Changes to a minibinder against shikimate kinase

The target is shikimate kinase from an Acidobacteriota bacterium.

Target sequence: MTRTKDGHLFLVGFMGSGKSTVAALLAARTGRPCVELDEEIEKRTGRSIADLFSRDGEEKFRQIEARALAGLEQAPPSIVATGGGAFLEVANRQRMRALGRTVWLDVPLEDARCRVGGGSGRPMWRDGDPVAFRAFFERRRATYALADRRVPTRKTPETVADEIFDCFERFFD

Starting binder sequence: EFIPLSAFSPKHRKQVLELAKKLGGDSPENIHYAKAYLARQDPDFADRFYEIAEYFGIYFREEDIERALRKFEEVERRNQ

Predicted complex (target, then binder):
Amino acid sequence: MTRTKDGHLFLVGFMGSGKSTVAALLAARTGRPCVELDEEIEKRTGRSIADLFSRDGEEKFRQIEARALAGLEQAPPSIVATGGGAFLEVANRQRMRALGRTVWLDVPLEDARCRVGGGSGRPMWRDGDPVAFRAFFERRRATYALADRRVPTRKTPETVADEIFDCFERFFD
Amino acid sequence: EFIPLSAFSPKHRKQVLELAKKLGGDSPENIHYAKAYLARQDPDFADRFYEIAEYFGIYFREEDIERALRKFEEVERRNQ
């Protein structure tokens, strides 16, 4: 008998979707560890992810990312916040589904643009190319839709965490 | 440009360098506009570029894209 209650819960979604905040709230509510996948990668390598791309290139980064995910097999059931690109890799999606369940934090286009470009902290898209941003966003949405569950994020992070908890109630029992 | 070509796959590096050659060579300026142009022309490159850019905090400004399009339009005109 395979119990889904003993697996990880992976949060996937676009930047600005609140993955880290919601993961921390769920971890606190469930008593499960909170894992930030990008931070695990940085801890394992001693380098920022930008440095990893600059020095080692995309292929090596993806190998390191896949190994960090594989290492979660040895970890207790955790709430895992993933980087925006981790779910795009087929092997990573297969691993996440083998190790637990995936939840897509679905942020609306305009909110993602505001949180990243128009708000504080991430000016990347405020003055950026709106055509390229929309295309990038829509391609990401098509892949995130492969997650086990979709949760819209036009509400407080606490409400989002409550919805995920309710959706997966038996998973956390 | 703050994102070095080494951050990209060999395939994408080759595509960017070929485009830069059409602008006259692999100067930093030509590479910058080649990336901007390729991001508009190739969805696979755009997807990877913007993921990597997130970690660097770097993006193409709308005016850079427009300038890149004009530069490559001029190249096409000259090759008639």

All structures and binding effects described here are computed predictions, and none is a measurement.

Candidate 1 makes the changes R40A, Y50A, E54R and Y59I to the starting binder, the first parent. Binder R40 forms a salt bridge with target D129 and touches V131, Y50 rests against target W125, A132 and F136, and E54 and Y59 meet target M15 and M124 respectively. Following these changes, the binder is predicted to bind far less tightly, so the parent stays. No reliable complex emerges. Trimming R40 and Y50 to alanine plausibly removes useful contacts, but the effects cannot be separated.

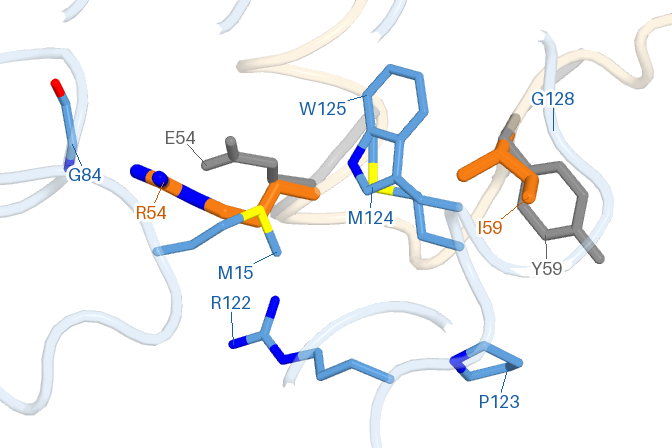
E54R and Y59I are overlaid on the parent's pose near target M15 and M124, with old side chains gray, new ones orange and target residues blue. Only one of the repeated predictions is pictured each time, with dashes for its possible hydrogen bonds; the text goes by what most predictions agree on, which may be fewer bonds.

Candidate 2 combines A7L, E51D and R61T. Binder A7, in a loop, touches target F53 and shares a backbone hydrogen bond with E58. Binder E51 pairs with target R62 near the like-charged E58, and R61 grazes target D127. After these changes, the binder shows a large predicted loss in affinity and is dropped. Its placement is uncertain. Leucine may crowd the close backbone approach at position 7.

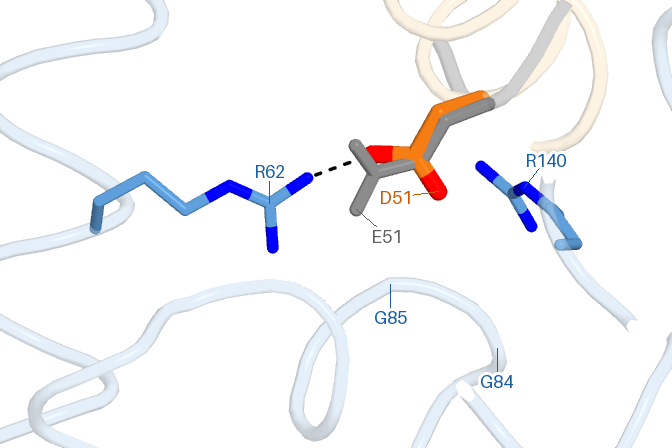
E51D is shown with target R62, G85 and R140.

Candidate 3 carries P10K, Y50F and E51D. Binder P10, in helix 1, brushes target E59. In helix 3, Y50 contacts target W125, A132 and F136, and E51 pairs with target R62. By the model's reckoning, this variant is a stronger binder, and it becomes the parent. The pose shifts: K10 makes a backbone hydrogen bond to target E59, F50 lies against target W125 and F136, and D51 keeps the salt bridge while hydrogen bonding to the target's G85 backbone. Binder D47 gains polar contacts with target R139 and R140. The shorter acid and less polar ring may fit better, though credit cannot be divided.

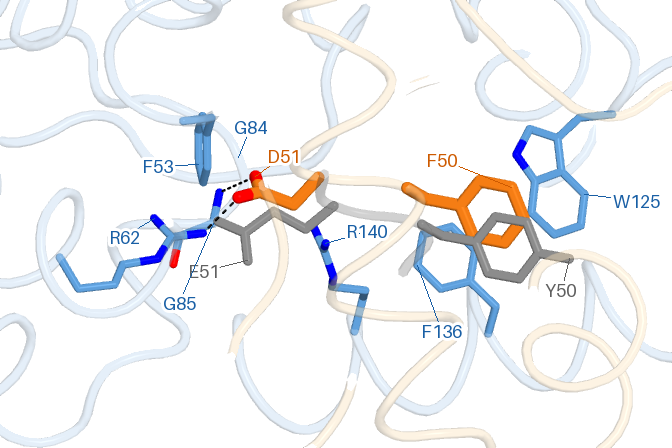
Y50F and E51D appear among target R62, G85, W125 and F136.

Candidate 4 introduces L5V, D26T, A39L and F49Y, all at positions without lasting target contact. Following these changes, the binder is expected to bind more tightly, and all are carried forward. Only L39, in helix 2, reaches the target, at A132. Binder F50 gains contact with target A132 and F133, and D51 gains a salt bridge to target R140, while D47 loses its bridge to target R139. Leucine may extend the hydrophobic patch, although the other changes could contribute.

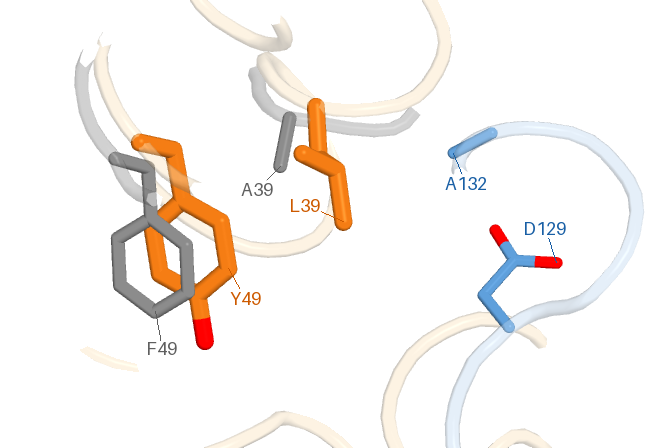
A39L and F49Y are shown with target D129 and A132.

Candidate 5 tries F8R, F50V and D51Y. Binder F8 skims target G57 to E59, F50 sits against target A132, F133 and F136, and D51 engages target R62, R140 and G85. After these changes, computed affinity falls far below that of the parent, which stays. No dependable pose is found. Valine probably underfills the aromatic patch, and tyrosine cannot supply the charge that suits the arginines.

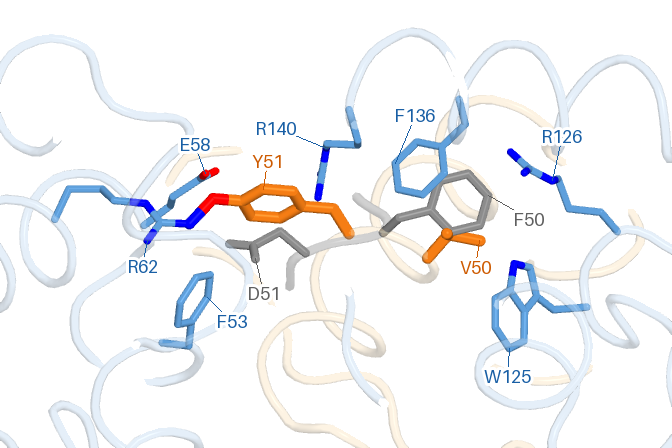
D51Y and F50V appear with target R62, W125, F136 and R140.

Candidate 6 makes only I58V, at a binder loop position with no persistent target contact. By the model's reckoning, it is about as good a binder as the parent, which is retained. Valine also stays clear of the target, so the missing carbon probably matters little.

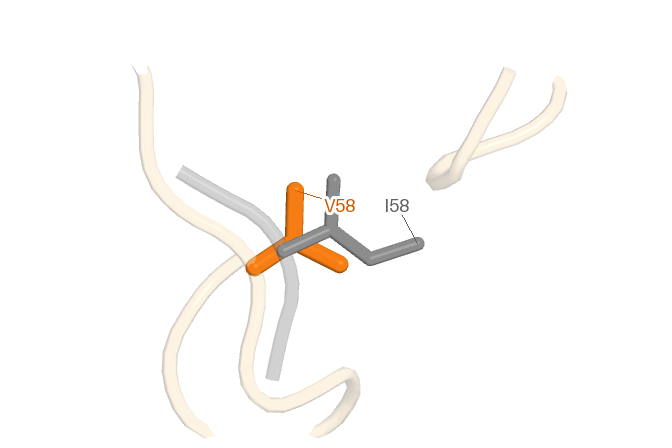
I58V is shown with no target residue near enough to draw.

Candidate 7 reverses a charge in helix 4 with E62K. Binder E62 only grazes target D127 and P130. Following this change, the binder is predicted to bind about as tightly as the parent, and it is not adopted. K62 shares a backbone hydrogen bond with target D127. That bond needs no particular side-chain charge, which may explain the indifference.

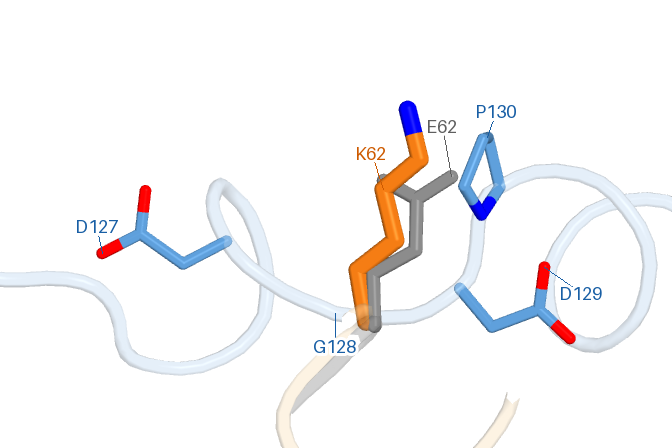
E62K is shown beside target D127 through P130.

Candidate 8 combines V16I, F50Y and F56H. Binder V16 has no regular target partner, F50 contacts target A132, F133 and F136, and F56 covers target A50 and F53. After these changes, the binder shows a modelled loss in affinity, and the parent stands. I16 makes no lasting contact, and Y50 loses target A132. H56 hydrogen bonds to target S54 and the A50 backbone but loses F53. The new polar bonds apparently do not repay the lost hydrophobic contact.

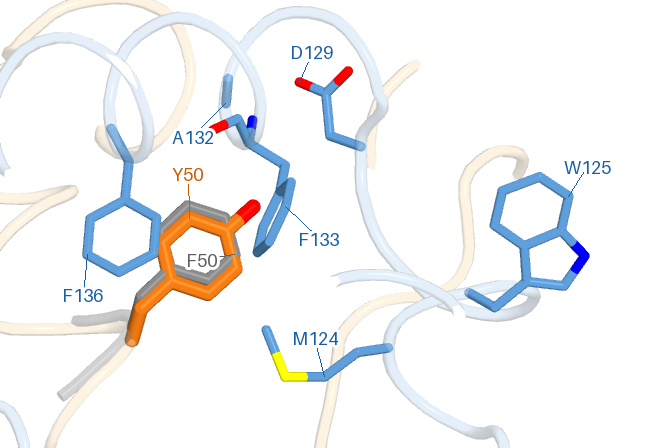
F50Y appears among target W125, A132, F133 and F136.

Candidate 9 carries A7L, Y55A and F56V. All the old residues touch target F53. Binder Y55 also contacts target I49 and hydrogen bonds to D38, while F56 meets target A50. By the model's reckoning, this variant is a far weaker binder, and it is discarded. It has no trustworthy placement. Removing the neighboring rings likely strips away hydrophobic contact, and leucine may again be too bulky at position 7.

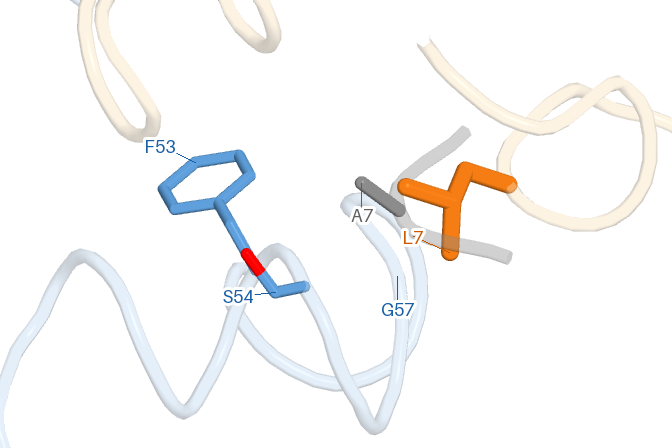
A7L is shown with target F53, S54 and G57.

Candidate 10 makes A46N, R48Q, F56V and Y59P. Binder A46 brushes target F136, R48 forms salt bridges with target E58 and E89, F56 covers target A50 and F53, and Y59 now rests on target W125. Following these changes, the binder is expected to bind far less tightly, so the parent remains. N46 hydrogen bonds to the target's A132 backbone and P59 meets target M124 and G128, but Q48 loses the salt bridges and V56 loses target F53. Those losses probably outweigh the gains.

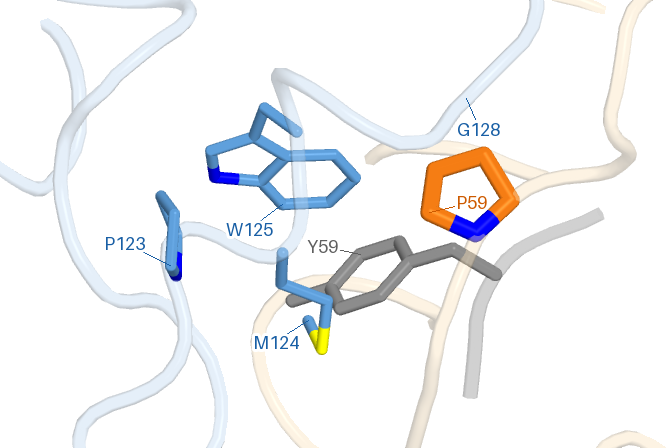
Y59P appears beside target M124, W125 and G128.

Candidate 11 tries E54R, Y55F and F60P. Binder E54 leans on target M15, Y55 hydrogen bonds to target D38, and F60 skims target D127 to D129. After these changes, the binder shows a large predicted loss in affinity and is set aside. The complex is too uncertain to read. Possible causes include the missing tyrosine hydroxyl, the reversed charge and proline's restriction of the loop.

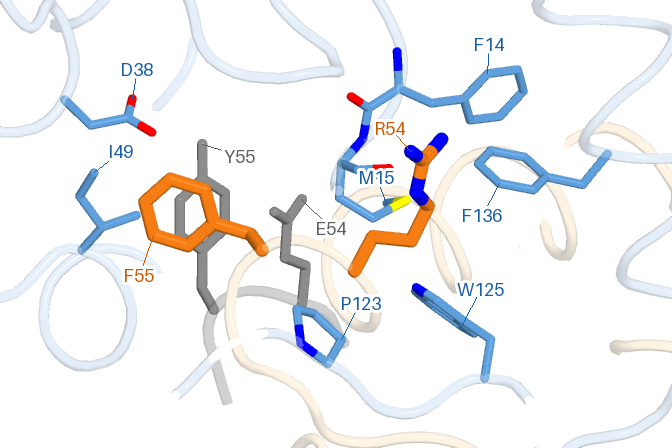
Y55F and E54R are overlaid on the parent's pose near target M15, D38 and I49.

Candidate 12 makes R48Y alone, replacing the helix 3 arginine that pairs with target E58 and E89. By the model's reckoning, it is a much weaker binder than the parent, which is kept. Y48 still touches target E58 but forms no salt bridge, and the contacts of binder D47 and D51 rearrange. Together with the glutamine in candidate 10, this suggests that position 48 needs positive charge.

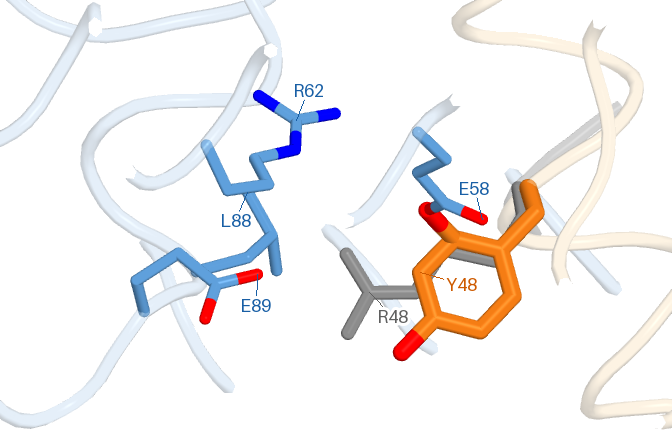
R48Y is shown with target E58, R62, L88 and E89.

Candidate 13 combines S9Y, Y55Q and F56E. Binder S9 lightly touches target E58 and E59, while Y55 and F56 together cover target D38, I49, A50 and F53. Following these changes, the binder is predicted to bind far less tightly, and none is kept. No convincing pose results. Flexible polar side chains are probably poor substitutes for rings on this largely hydrophobic surface.

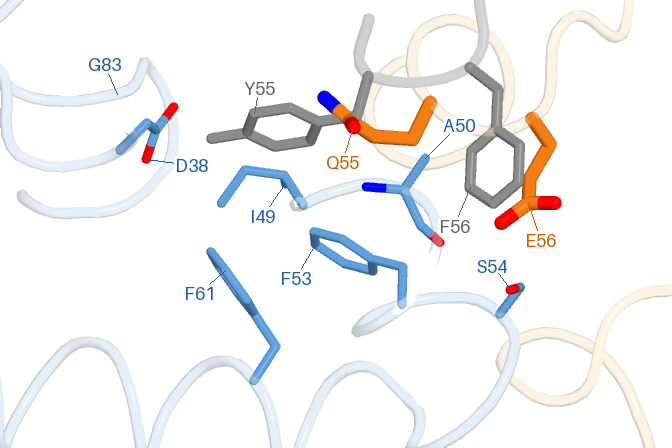
Y55Q and F56E appear with target D38, I49, A50 and F53.

Candidate 14 carries Y33D, R61K and I65V. Binder Y33 has no stable target contact, R61 now forms a salt bridge with target D127, and I65 rests against target D129. After these changes, computed affinity drops sharply, leaving the parent in place. Without a reliable pose, contacts cannot explain the drop. The changes at the interface are conservative, so one possibility is that aspartate in helix 2 disturbs the binder's own fold.

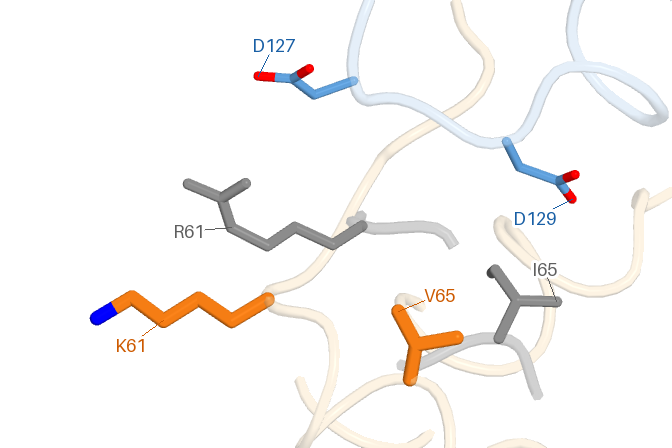
R61K and I65V are overlaid on the parent's pose beside target D127 and D129.

Candidate 15 alters helix 3 with P43R, D44M, E54Y and Y55W. Binder P43 contacts target R139, which D44 only grazes. E54 meets target M15, and Y55 hydrogen bonds to target D38. By the model's reckoning, this variant is a weaker binder, and the parent stays. R43 still touches target R139, M44 has no lasting contact, and Y54 and W55 additionally reach target G118 and A50 respectively. However, W55 lacks the hydrogen bond to D38, and binder D47 loses its bonds to target R140. Extra bulk may be a poor trade for well-placed polar groups.

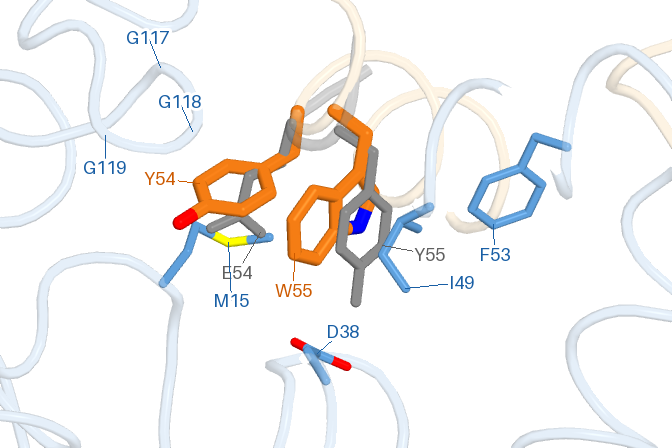
Y55W and E54Y are shown with target M15, D38, F53 and G118.

Candidate 16 makes E1R at the binder's amino terminus, which has no persistent target contact. Following this change, the binder is predicted to bind more tightly, and it becomes the parent. R1 finds no lasting partner either. Binder D47 switches its salt bridge from target R140 to R139 and leaves F136, while D51 loses its bond to target G85. These contacts do not explain the gain.

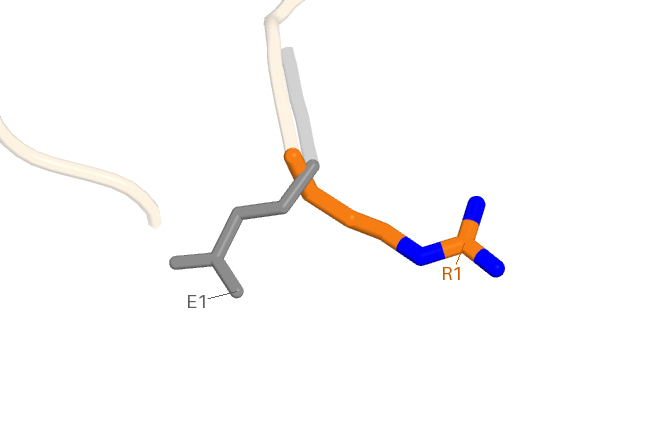
E1R is shown with no target residue within drawing range.

Candidate 17 combines F8R, D51W, Y55R and E62W. Binder F8 and E62 only brush the target, whereas D51 pairs with target R62 and R140, and Y55 engages target D38, I49 and F53. After these changes, the binder shows a large modelled loss in affinity and is dropped. Its pose is unresolved. Tryptophan at 51 removes the acid between the target arginines, and arginine at 55 probably fits the hydrophobic surface poorly.

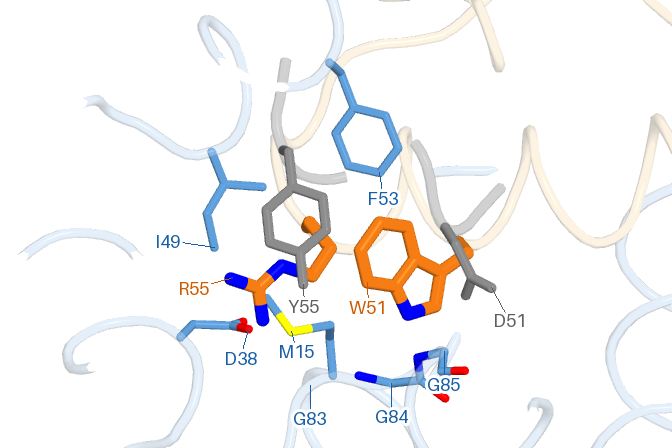
Y55R and D51W are overlaid on the parent's pose near target D38, I49, F53 and G85.

Candidate 18 makes D47K alone. Binder D47, in helix 3, has a salt bridge with target R139 and a backbone hydrogen bond to R140. By the model's reckoning, this variant is a far weaker binder, so the parent is retained. K47 gives up those bonds and lies against target L88, and binder P43 loses its backbone hydrogen bond to target R139. The arginines likely repel the lysine where they attract an aspartate.

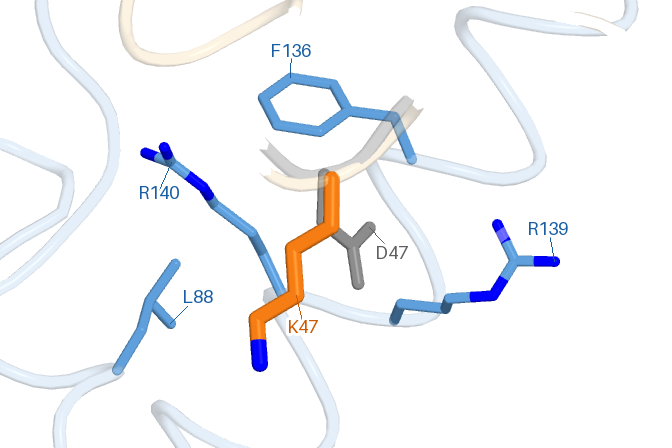
D47K appears with target L88, F136, R139 and R140.

The best design overall is candidate 16, which carries E1R, L5V, P10K, D26T, A39L, F49Y, Y50F and E51D. It is predicted to bind far more tightly than the starting binder, and its interface is modelled with confidence.

Final binder sequence: RFIPVSAFSKKHRKQVLELAKKLGGTSPENIHYAKAYLLRQDPDFADRYFDIAEYFGIYFREEDIERALRKFEEVERRNQ

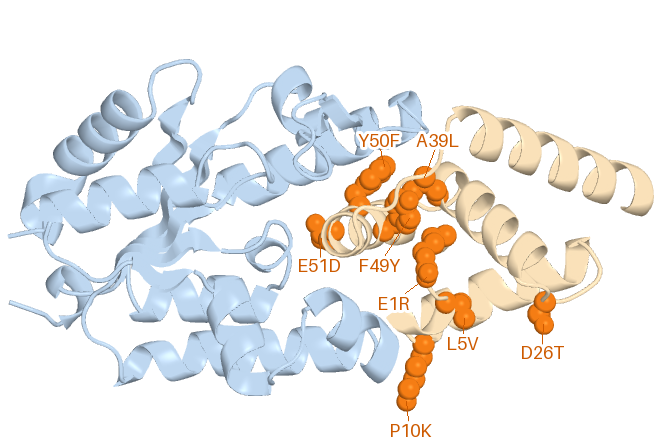
The final complex shows the target in pale blue and the binder in pale orange, with side chains that differ from the start as orange spheres.

Against this target, the predictions favor an interface carried by binder helix 3, with charges matched locally. They favor an acid at 47 facing target R139 and R140, arginine at 48 facing target E58 and E89, and aspartate at 51 between target R62 and R140. Positions 47 and 48 have the clearest support, because each is changed alone.

The evidence for hydrophobic contacts comes from combined changes and is less direct. It favors phenylalanine at 50 against target A132, F133 and F136, with leucine at 39 alongside. It also favors tyrosine at 55, whose ring covers target I49 and F53 while it hydrogen bonds to D38, and phenylalanine at 56 over target A50 and F53. A small residue at 7 appears to suit the backbone bond to target E58. Positions 58 and 62 tolerate the changes tried singly, and arginine at 1 helps for no evident reason. The predictions disfavor removing or reversing the matched charges, shrinking the aromatic side chains or making them more polar, and adding bulk at the expense of the hydrogen bond to target D38.